Biochemist: The target is an S24 family peptidase from an unclassified Desulfovibrio, possibly just one domain of it.

Target sequence: MLGKYANNSNLVAIRSRGDSMDKIIPEGSIILIQKLLPFENVQNGDIVMYSFEDCWSIKEFIKKNDCVIFRPHSTNNSHKDNVYTFEDMENGMEVPKIIGKVVFYGVSL

Starting minibinder: MKEPKKYLFKNLESGKEYILTQLKDISEEEVEIIVAISKAFVDALENGIYKYTDVSSPADKIYLKQLEDGNFLLTIVKKEDGVEHEYIIKEL

Here is the predicted structure of the unmutated complex.
Amino acid sequence: MLGKYANNSNLVAIRSRGDSMDKIIPEGSIILIQKLLPFENVQNGDIVMYSFEDCWSIKEFIKKNDCVIFRPHSTNNSHKDNVYTFEDMENGMEVPKIIGKVVFYGVSL
Amino acid sequence: MKEPKKYLFKNLESGKEYILTQLKDISEEEVEIIVAISKAFVDALENGIYKYTDVSSPADKIYLKQLEDGNFLLTIVKKEDGVEHEYIIKEL
């Protein structure tokens, strides 16, 4: 089973900055994200990295009949749901792009 | 609600330890998952490399061996000097 492995994984690492998900992912963690393949979808409850208006964020993904919601899980109550309705997207609003799913986070001891 | 899997990741040279917590199953085989997360984690924590892109690091060799106790020995051989760096990965 031992062998050389290629450095072409679809995993990427970022450092958590800010506190919008600190109830689940401690601030300062290393976050490991599996980038979505073109045919993959996310499920409700997944924590995702998504982009909108050239900015990215880490949030819980929730899809409803009329919208998608990107929800924080923070001890800081100033963080609010980001809600994007399908009606607005049909009327020309930019569609938020889900870059990948958070699969691991790491904390130093 | 299932408790998430956790892994102890220990750099054998420095003795530094880290806890990795799994939040989501990955669709790859377990060995490939461990190699991928180990490389991304080493790049971020040990080398200061933080990426949003799928940029492979140049030519470092990565080997993974499962030990008799079920732990993993990760070996990274740096391209630039051929030096081996070893890590233990233990499921908690």
């Amino acid at each position: 089973m031992l062998g050389k492995y290629a450095n072409n994984s679809n995993l990427v690492a970022i450092r958590s900055r800010g506190d919008s998900m600190d109830k689940i992912i401690p601030e300062g963690s290393i976050i490991l994200i599996q980038k979505l393949l073109p045919f993959e979808n996310v499920q409700n409850g997944d924590i995702v990295m998504y982009s909108f208006e050239d900015c990215w964020s880490i949030k819980e993904f929730i899809k409803k009949n009329d919208c998608v919601i990107f929800r924080p899980h923070s001890t800081n109550n100033s963080h609010k749901d980001n809600v994007y309705t399908f009606e607005d997207m049909e009327n020309g609003m930019e569609v938020p792009k889900i870059i990948g799913k958070v699969v691991f986070y790491g904390v130093s001891l | 609600m299932k408790e998430p899997k956790k892994y102890l990741f220990k750099n054998l040279e420095s003795g530094k330890e880290y806890i990795l917590t799994q939040l989501k199953d990955i669709s790859e085989e377990e060995v490939e998952i461990i190699v991928a997360i180990s490389k991304a984690f080493v790049d971020a924590l040990e080398n200061g490399i933080y990426k949003y892109t799928d940029v492979s690091s140049p030519a470092d060799k990565i080997y993974l061996k499962q030990l008799e106790d079920g732990n993993f020995l990760l070996t990274i051989v740096k391209k630039e000097d051929g030096v081996e760096h070893e890590y233990i990965i233990k499921e908690l």

Structural biologist: All structures and binding changes here are computed predictions, not measurements.

Biochemist: In the first round, is A40S expected to keep, gain or lose binding?

Structural biologist: Likely to keep it. The binder's Ala40, in helix 1, only grazes the target's Ala13 and Leu32. Serine does likewise and brushes Leu11, so its hydroxyl seems to add little. The starting design stays.

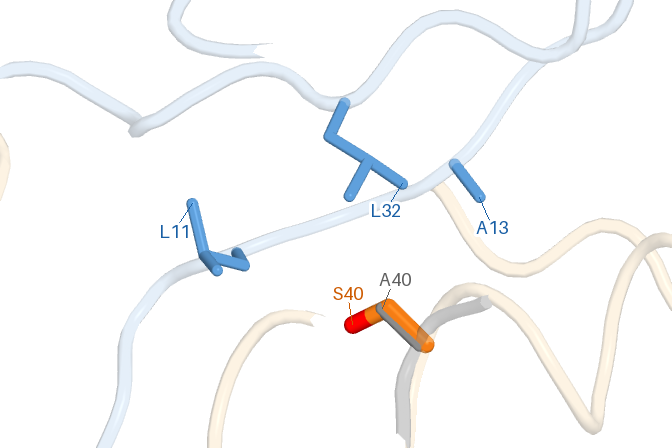
A40S beside the target's Leu11, Ala13 and Leu32, with the old side chain gray, the new one orange and target residues blue. Throughout, dashed lines are the polar contacts of just the one model drawn; the description keeps to bonds found in a majority of the models.

Biochemist: With Y18W, L23Y and F41P together, would the complex be more or less stable?

Structural biologist: Far less stable, by prediction, so they are dropped. Originally, the binder's Tyr18 in strand 2 rests on the target's Val107 and Ser108, loop residue Leu23 on Ile24, Ile25 and Tyr105, and Phe41 on Ile30 and Gly106. The variant has no reliable pose to inspect. Proline may disrupt helix 1, but no edit can be singled out.

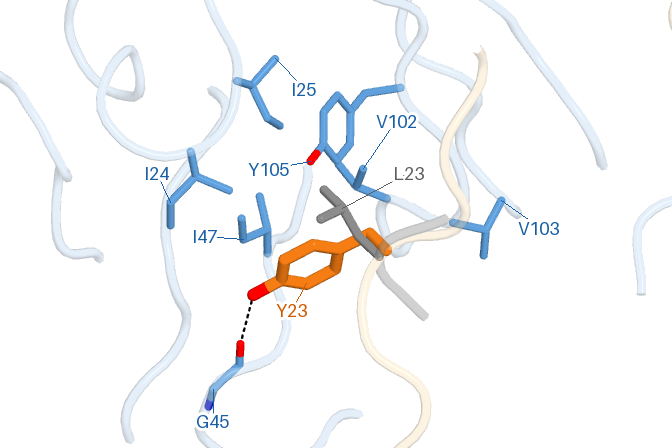
L23Y with target residues including Ile24, Ile25 and Tyr105.

Biochemist: Compared with the best design so far, does S57T improve binding?

Structural biologist: No, predicted binding is on a par. Neither serine nor threonine holds a contact from this binder loop. The binder's Lys65 picks up the target's Met1, but the edit is not kept.

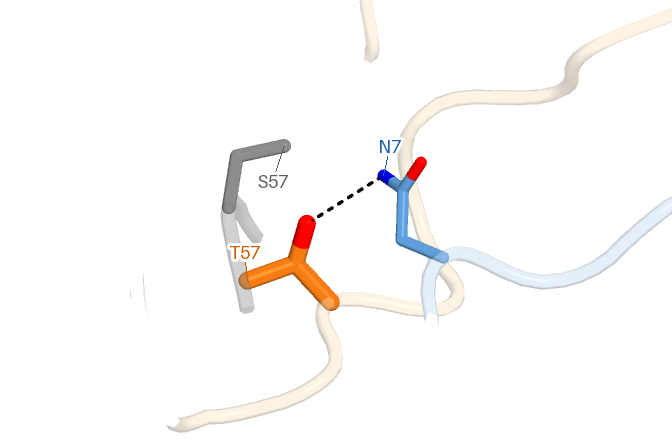
S57T near the target's Asn7, with the old binder laid onto the new pose.

Biochemist: Are A36Y and K61W likely to make the binder stickier?

Structural biologist: No, likely unchanged. In helix 1, Ala36 touches the target's Leu11, while the larger tyrosine reaches Tyr5 and Asn8 instead. In strand 3, tryptophan lies against the target's Lys4, as lysine did. The added bulk seems mostly to trade contacts, and neither edit stays.

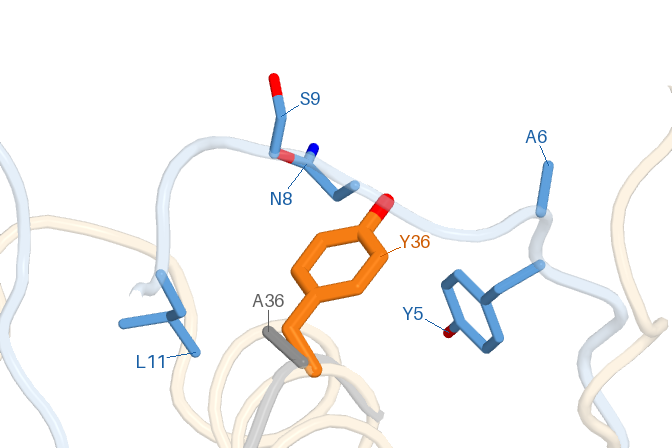
A36Y with the target's Tyr5, Asn8 and Leu11.

Biochemist: If the binder carried K61Y, would its binding get stronger?

Structural biologist: No, it is predicted to stay about the same. Tyrosine gives up the contact with the target's Lys4, which suggests that contact matters little. Lys61 remains in the binder.

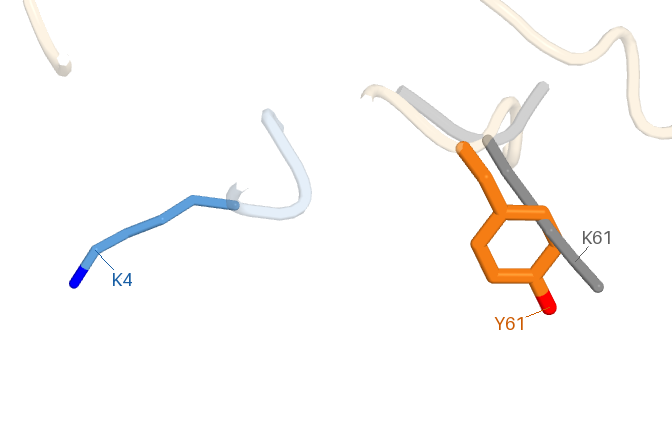
K61Y near the target's Lys4.

Biochemist: Should L12G, I26Q and S57K together keep, gain or lose binding?

Structural biologist: They are likely to keep it. All lie in binder loops. Position 12 has no lasting contact either way, and Lys57 just brushes the target's Asn7. Ile26 sits against the target's Val103 and Phe104, whereas polar glutamine only skims them and Gln34. That looser fit appears tolerable, but none is adopted.

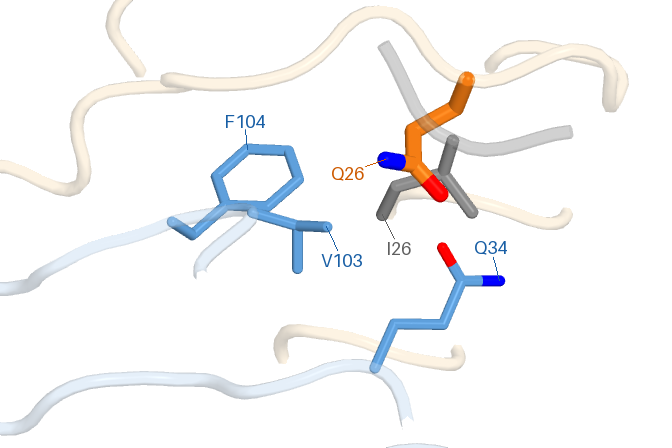
I26Q with the target's Gln34, Val103 and Phe104.

Biochemist: What would I37L, S57T and I62L do to the stability of the complex?

Structural biologist: It is modelled as about equally stable. In helix 1, Leu37 retains isoleucine's hydrophobic contacts with the target's Leu32 and Phe104 and adds Leu11. In strand 3, Leu62 loses a backbone hydrogen bond to the target's Tyr5, and Thr57 stays clear of the target. Gain and loss may cancel, and the design stands.

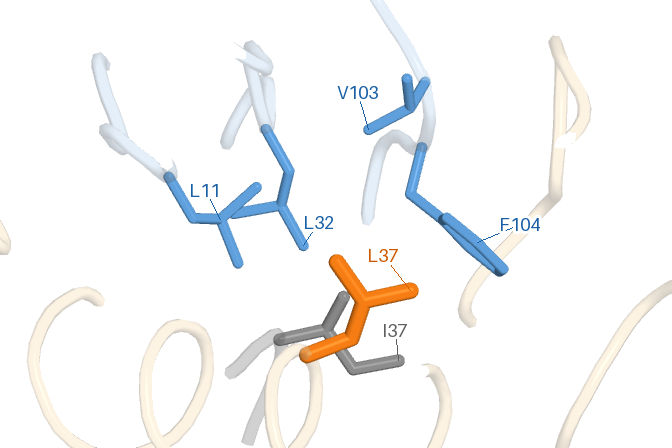
I37L among the target's Leu11, Leu32, Val103 and Phe104.

Biochemist: Does Y63F bind better than the best design so far?

Structural biologist: No, the prediction is level, so it is left out. Tyr63, in the binder's strand 3, leans on the target's Lys4, while phenylalanine only grazes Gly3 and Tyr5. The hydroxyl looks dispensable.

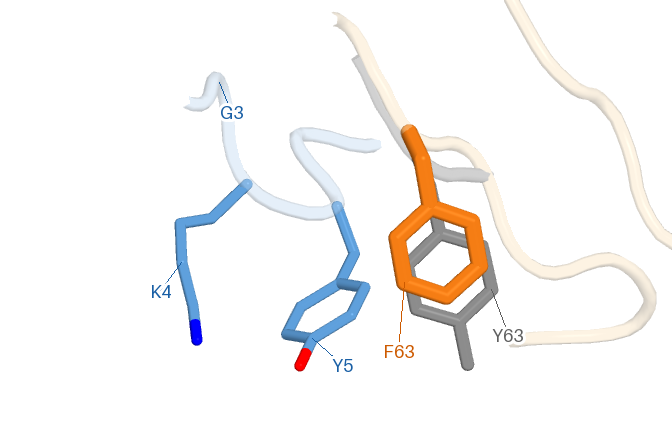
Y63F beside the target's Gly3, Lys4 and Tyr5.

Biochemist: Would I33Y with A59E make the binder stickier?

Structural biologist: Yes, likely stickier, and this becomes the best design so far. In helix 1, Tyr33 meets the target's Phe104, as isoleucine did, and an aromatic pairing may suit that spot. In a loop, Glu59 gives up alanine's faint touch on the target's Asn7. Elsewhere, the binder's Glu32 and Ala36 gain the target's Tyr5 and Asn8, while Ile26 leaves Phe104. Neither edit can take sole credit.

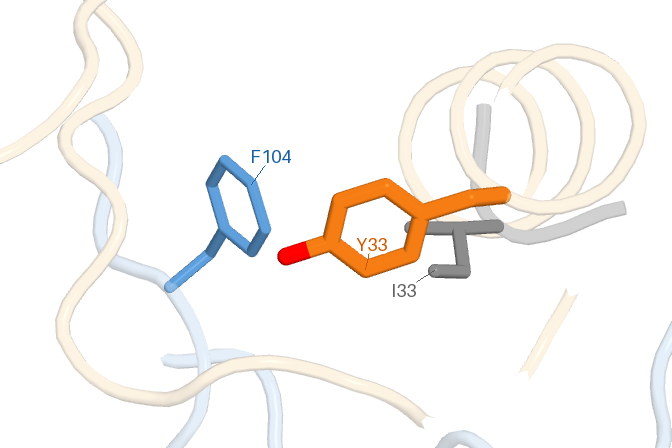
I33Y next to the target's Phe104.

Biochemist: Would adding T21M strengthen binding?

Structural biologist: No, it is predicted to weaken, so Thr21 stays in this round. In strand 2, both residues lie against the target's Tyr105 and make a backbone hydrogen bond with it. However, the pose shifts: the binder's Tyr18, Leu23 and Ile26 lose the target's Val107, Ile24 and Val103, respectively, though Tyr33 gains Tyr5. Those losses may explain the decline in this background.

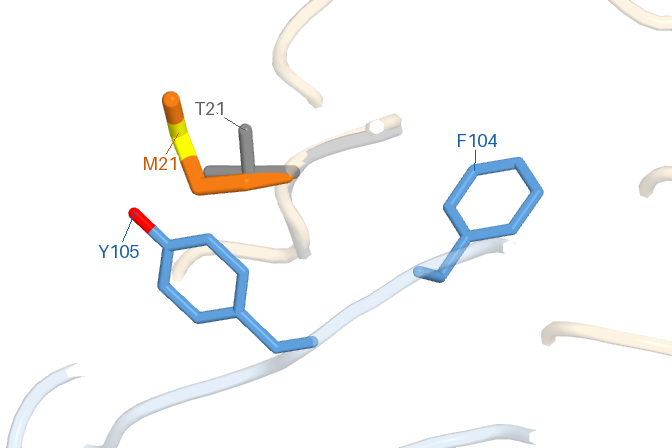
T21M with the target's Phe104 and Tyr105.

Biochemist: Is K24H expected to keep, gain or lose binding?

Structural biologist: Likely to keep it. Lys24, in the binder loop after strand 2, forms a salt bridge with the target's Asp46. Histidine loses that, but keeps the packing and backbone hydrogen bond with Val103 and touches Lys101. The charge pair seems replaceable, though the edit is not retained.

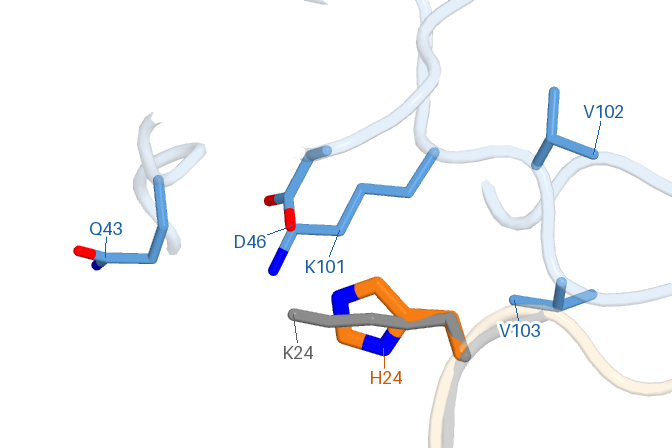
K24H with the target's Asp46, Lys101 and Val103.

Biochemist: Would I49E make the complex more or less stable?

Structural biologist: More stable, by prediction, and it is carried forward. Ile49, in a binder loop, has no persistent contact, whereas glutamate lies against the target's Ile14, presumably through its methylene groups. No salt bridge appears, and the binder's Val31, Glu32 and Val35 all lose the target's Tyr5, so the contacts explain the gain only partly.

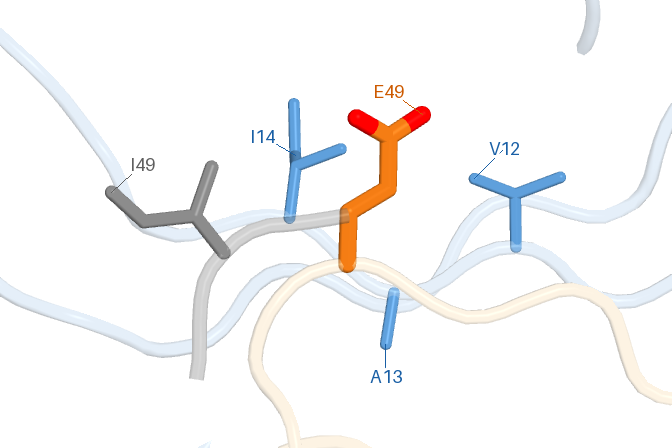
I49E near the target's Val12, Ala13 and Ile14, with the old binder laid onto the new pose.

Biochemist: Do T21M, V31L and Y52P together improve on the best design so far?

Structural biologist: Yes, predicted binding improves, and all three are kept. Met21 preserves threonine's contacts with the target's Tyr105. In helix 1, Leu31 loses valine's slight touch on the target's Met1. Tyr52 only skimmed the target's Asn7, Ser9 and Leu11, while proline settles on Ser9 and may stiffen its loop. The binder's Tyr33 trades the target's Phe104 for a hydrogen bond to Gln34, Phe41 gains Leu32, Tyr50 gains Leu11, and Leu45 leaves Ile30. Since T21M alone fared worse earlier, it may depend on context or simply be offset by its partners.

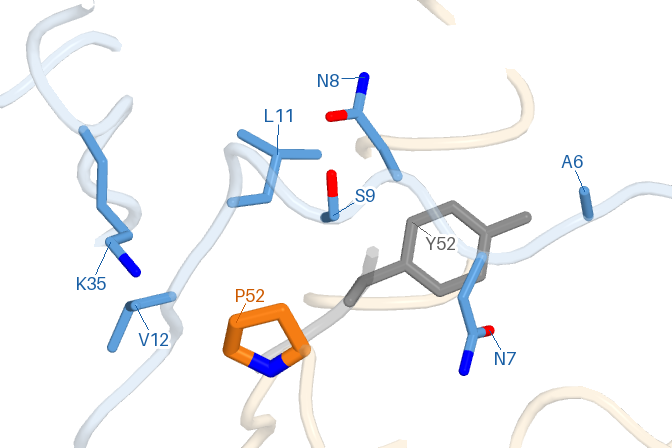
Y52P with target residues including Asn7, Ser9 and Leu11.

Biochemist: Is K24H likely to make this updated binder stickier?

Structural biologist: No, likely unchanged. Histidine replaces the salt bridge with simple packing against the target's Asp46, hydrogen bonds to the backbone of Ile47, and keeps the backbone bond to Val103. It looks like an even exchange, and the binder keeps Lys24.

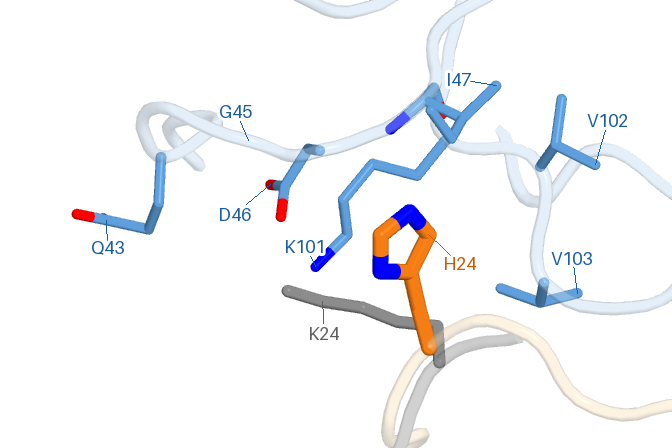
K24H with the target's Asp46, Ile47 and Val103.

Biochemist: If K24H came with E28D and S57K, would binding get stronger?

Structural biologist: No, it is expected to stay about the same, so none is kept. His24 again meets the target's Asp46 and Ile47, though without the backbone bond to Val103. Loop position 28 stays off the target either way, and Lys57 loses serine's light touch on Asn7, so those charges have no evident partner.

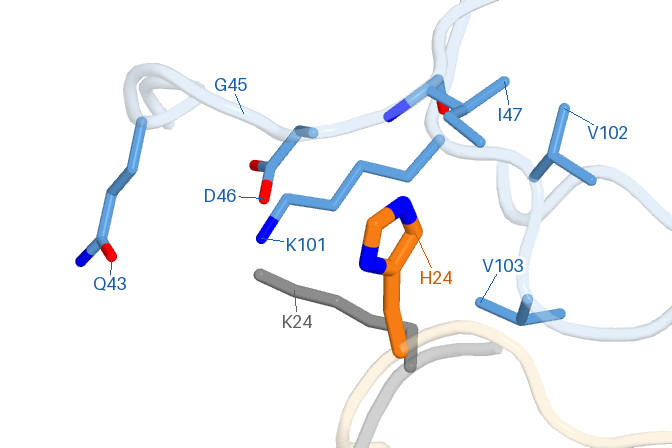
K24H near the target's Asp46, Ile47 and Val103.

Biochemist: Are Y18W, L23I and F41L expected to keep, gain or lose binding?

Structural biologist: Likely to lose a great deal, and they are discarded. Trp18 retains the target's Val107 and Ser108. Ile23 keeps leucine's contacts with Ile25, Val103 and Tyr105 and adds Ile47. Leu41 holds only the target's Leu32, giving up phenylalanine's reach to Ile30 and Gly106. Losing that ring is a plausible cause, since both variants without it fare far worse, but both also change positions 18 and 23.

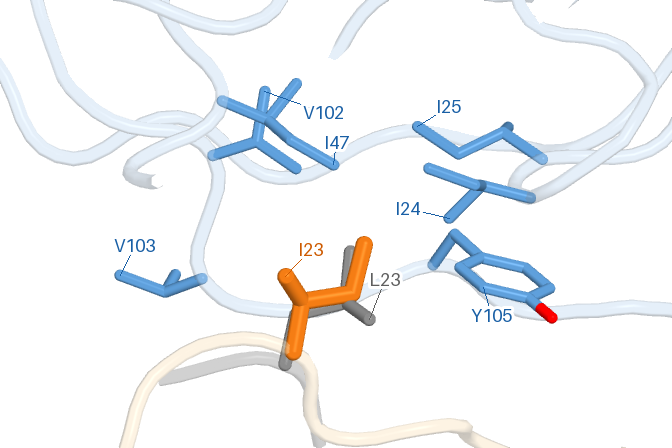
L23I among target residues including Ile25, Ile47, Val103 and Tyr105.

Biochemist: Which design is best overall?

Structural biologist: The one carrying T21M, V31L, I33Y, I49E, Y52P and A59E. It is predicted to bind far better than the starting design, with a confidently modelled interface.

Final sequence: MKEPKKYLFKNLESGKEYILMQLKDISEEELEYIVAISKAFVDALENGEYKPTDVSSPEDKIYLKQLEDGNFLLTIVKKEDGVEHEYIIKEL

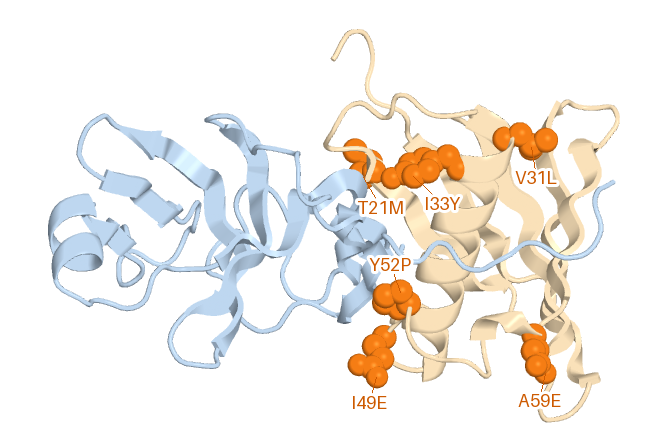
The whole final complex, with the target pale blue, the binder pale orange and side chains that differ from the start as orange spheres.

Biochemist: What does this target want from a binder?

Structural biologist: The predictions favor a strand paired with the target's own, through backbone hydrogen bonds from binder positions 17, 19, 21 and 23 to the target's Leu109, Val107, Tyr105 and Val103. Alongside it, they favor hydrophobic side chains: the binder's Leu23 against the target's Ile25 and Tyr105, isoleucine or leucine at 37 against Leu11, Leu32 and Phe104, and Phe41 over Ile30, Leu32 and Gly106.

Around that core, the binder's Tyr50 lies along the target's Asn7, Leu11 and Ala13, and Glu49 is favored near Ile14. Tyr33, hydrogen bonded to the target's Gln34, and Pro52, on Ser9, belong to improved combinations, without individual proof. Position 24 accepts lysine or histidine, and the edits tried at 40, 57, 61 and 63 make little difference.

The predictions argue against replacing the binder's Tyr18, Leu23 and Phe41 together, and against assuming that Met21 helps on its own.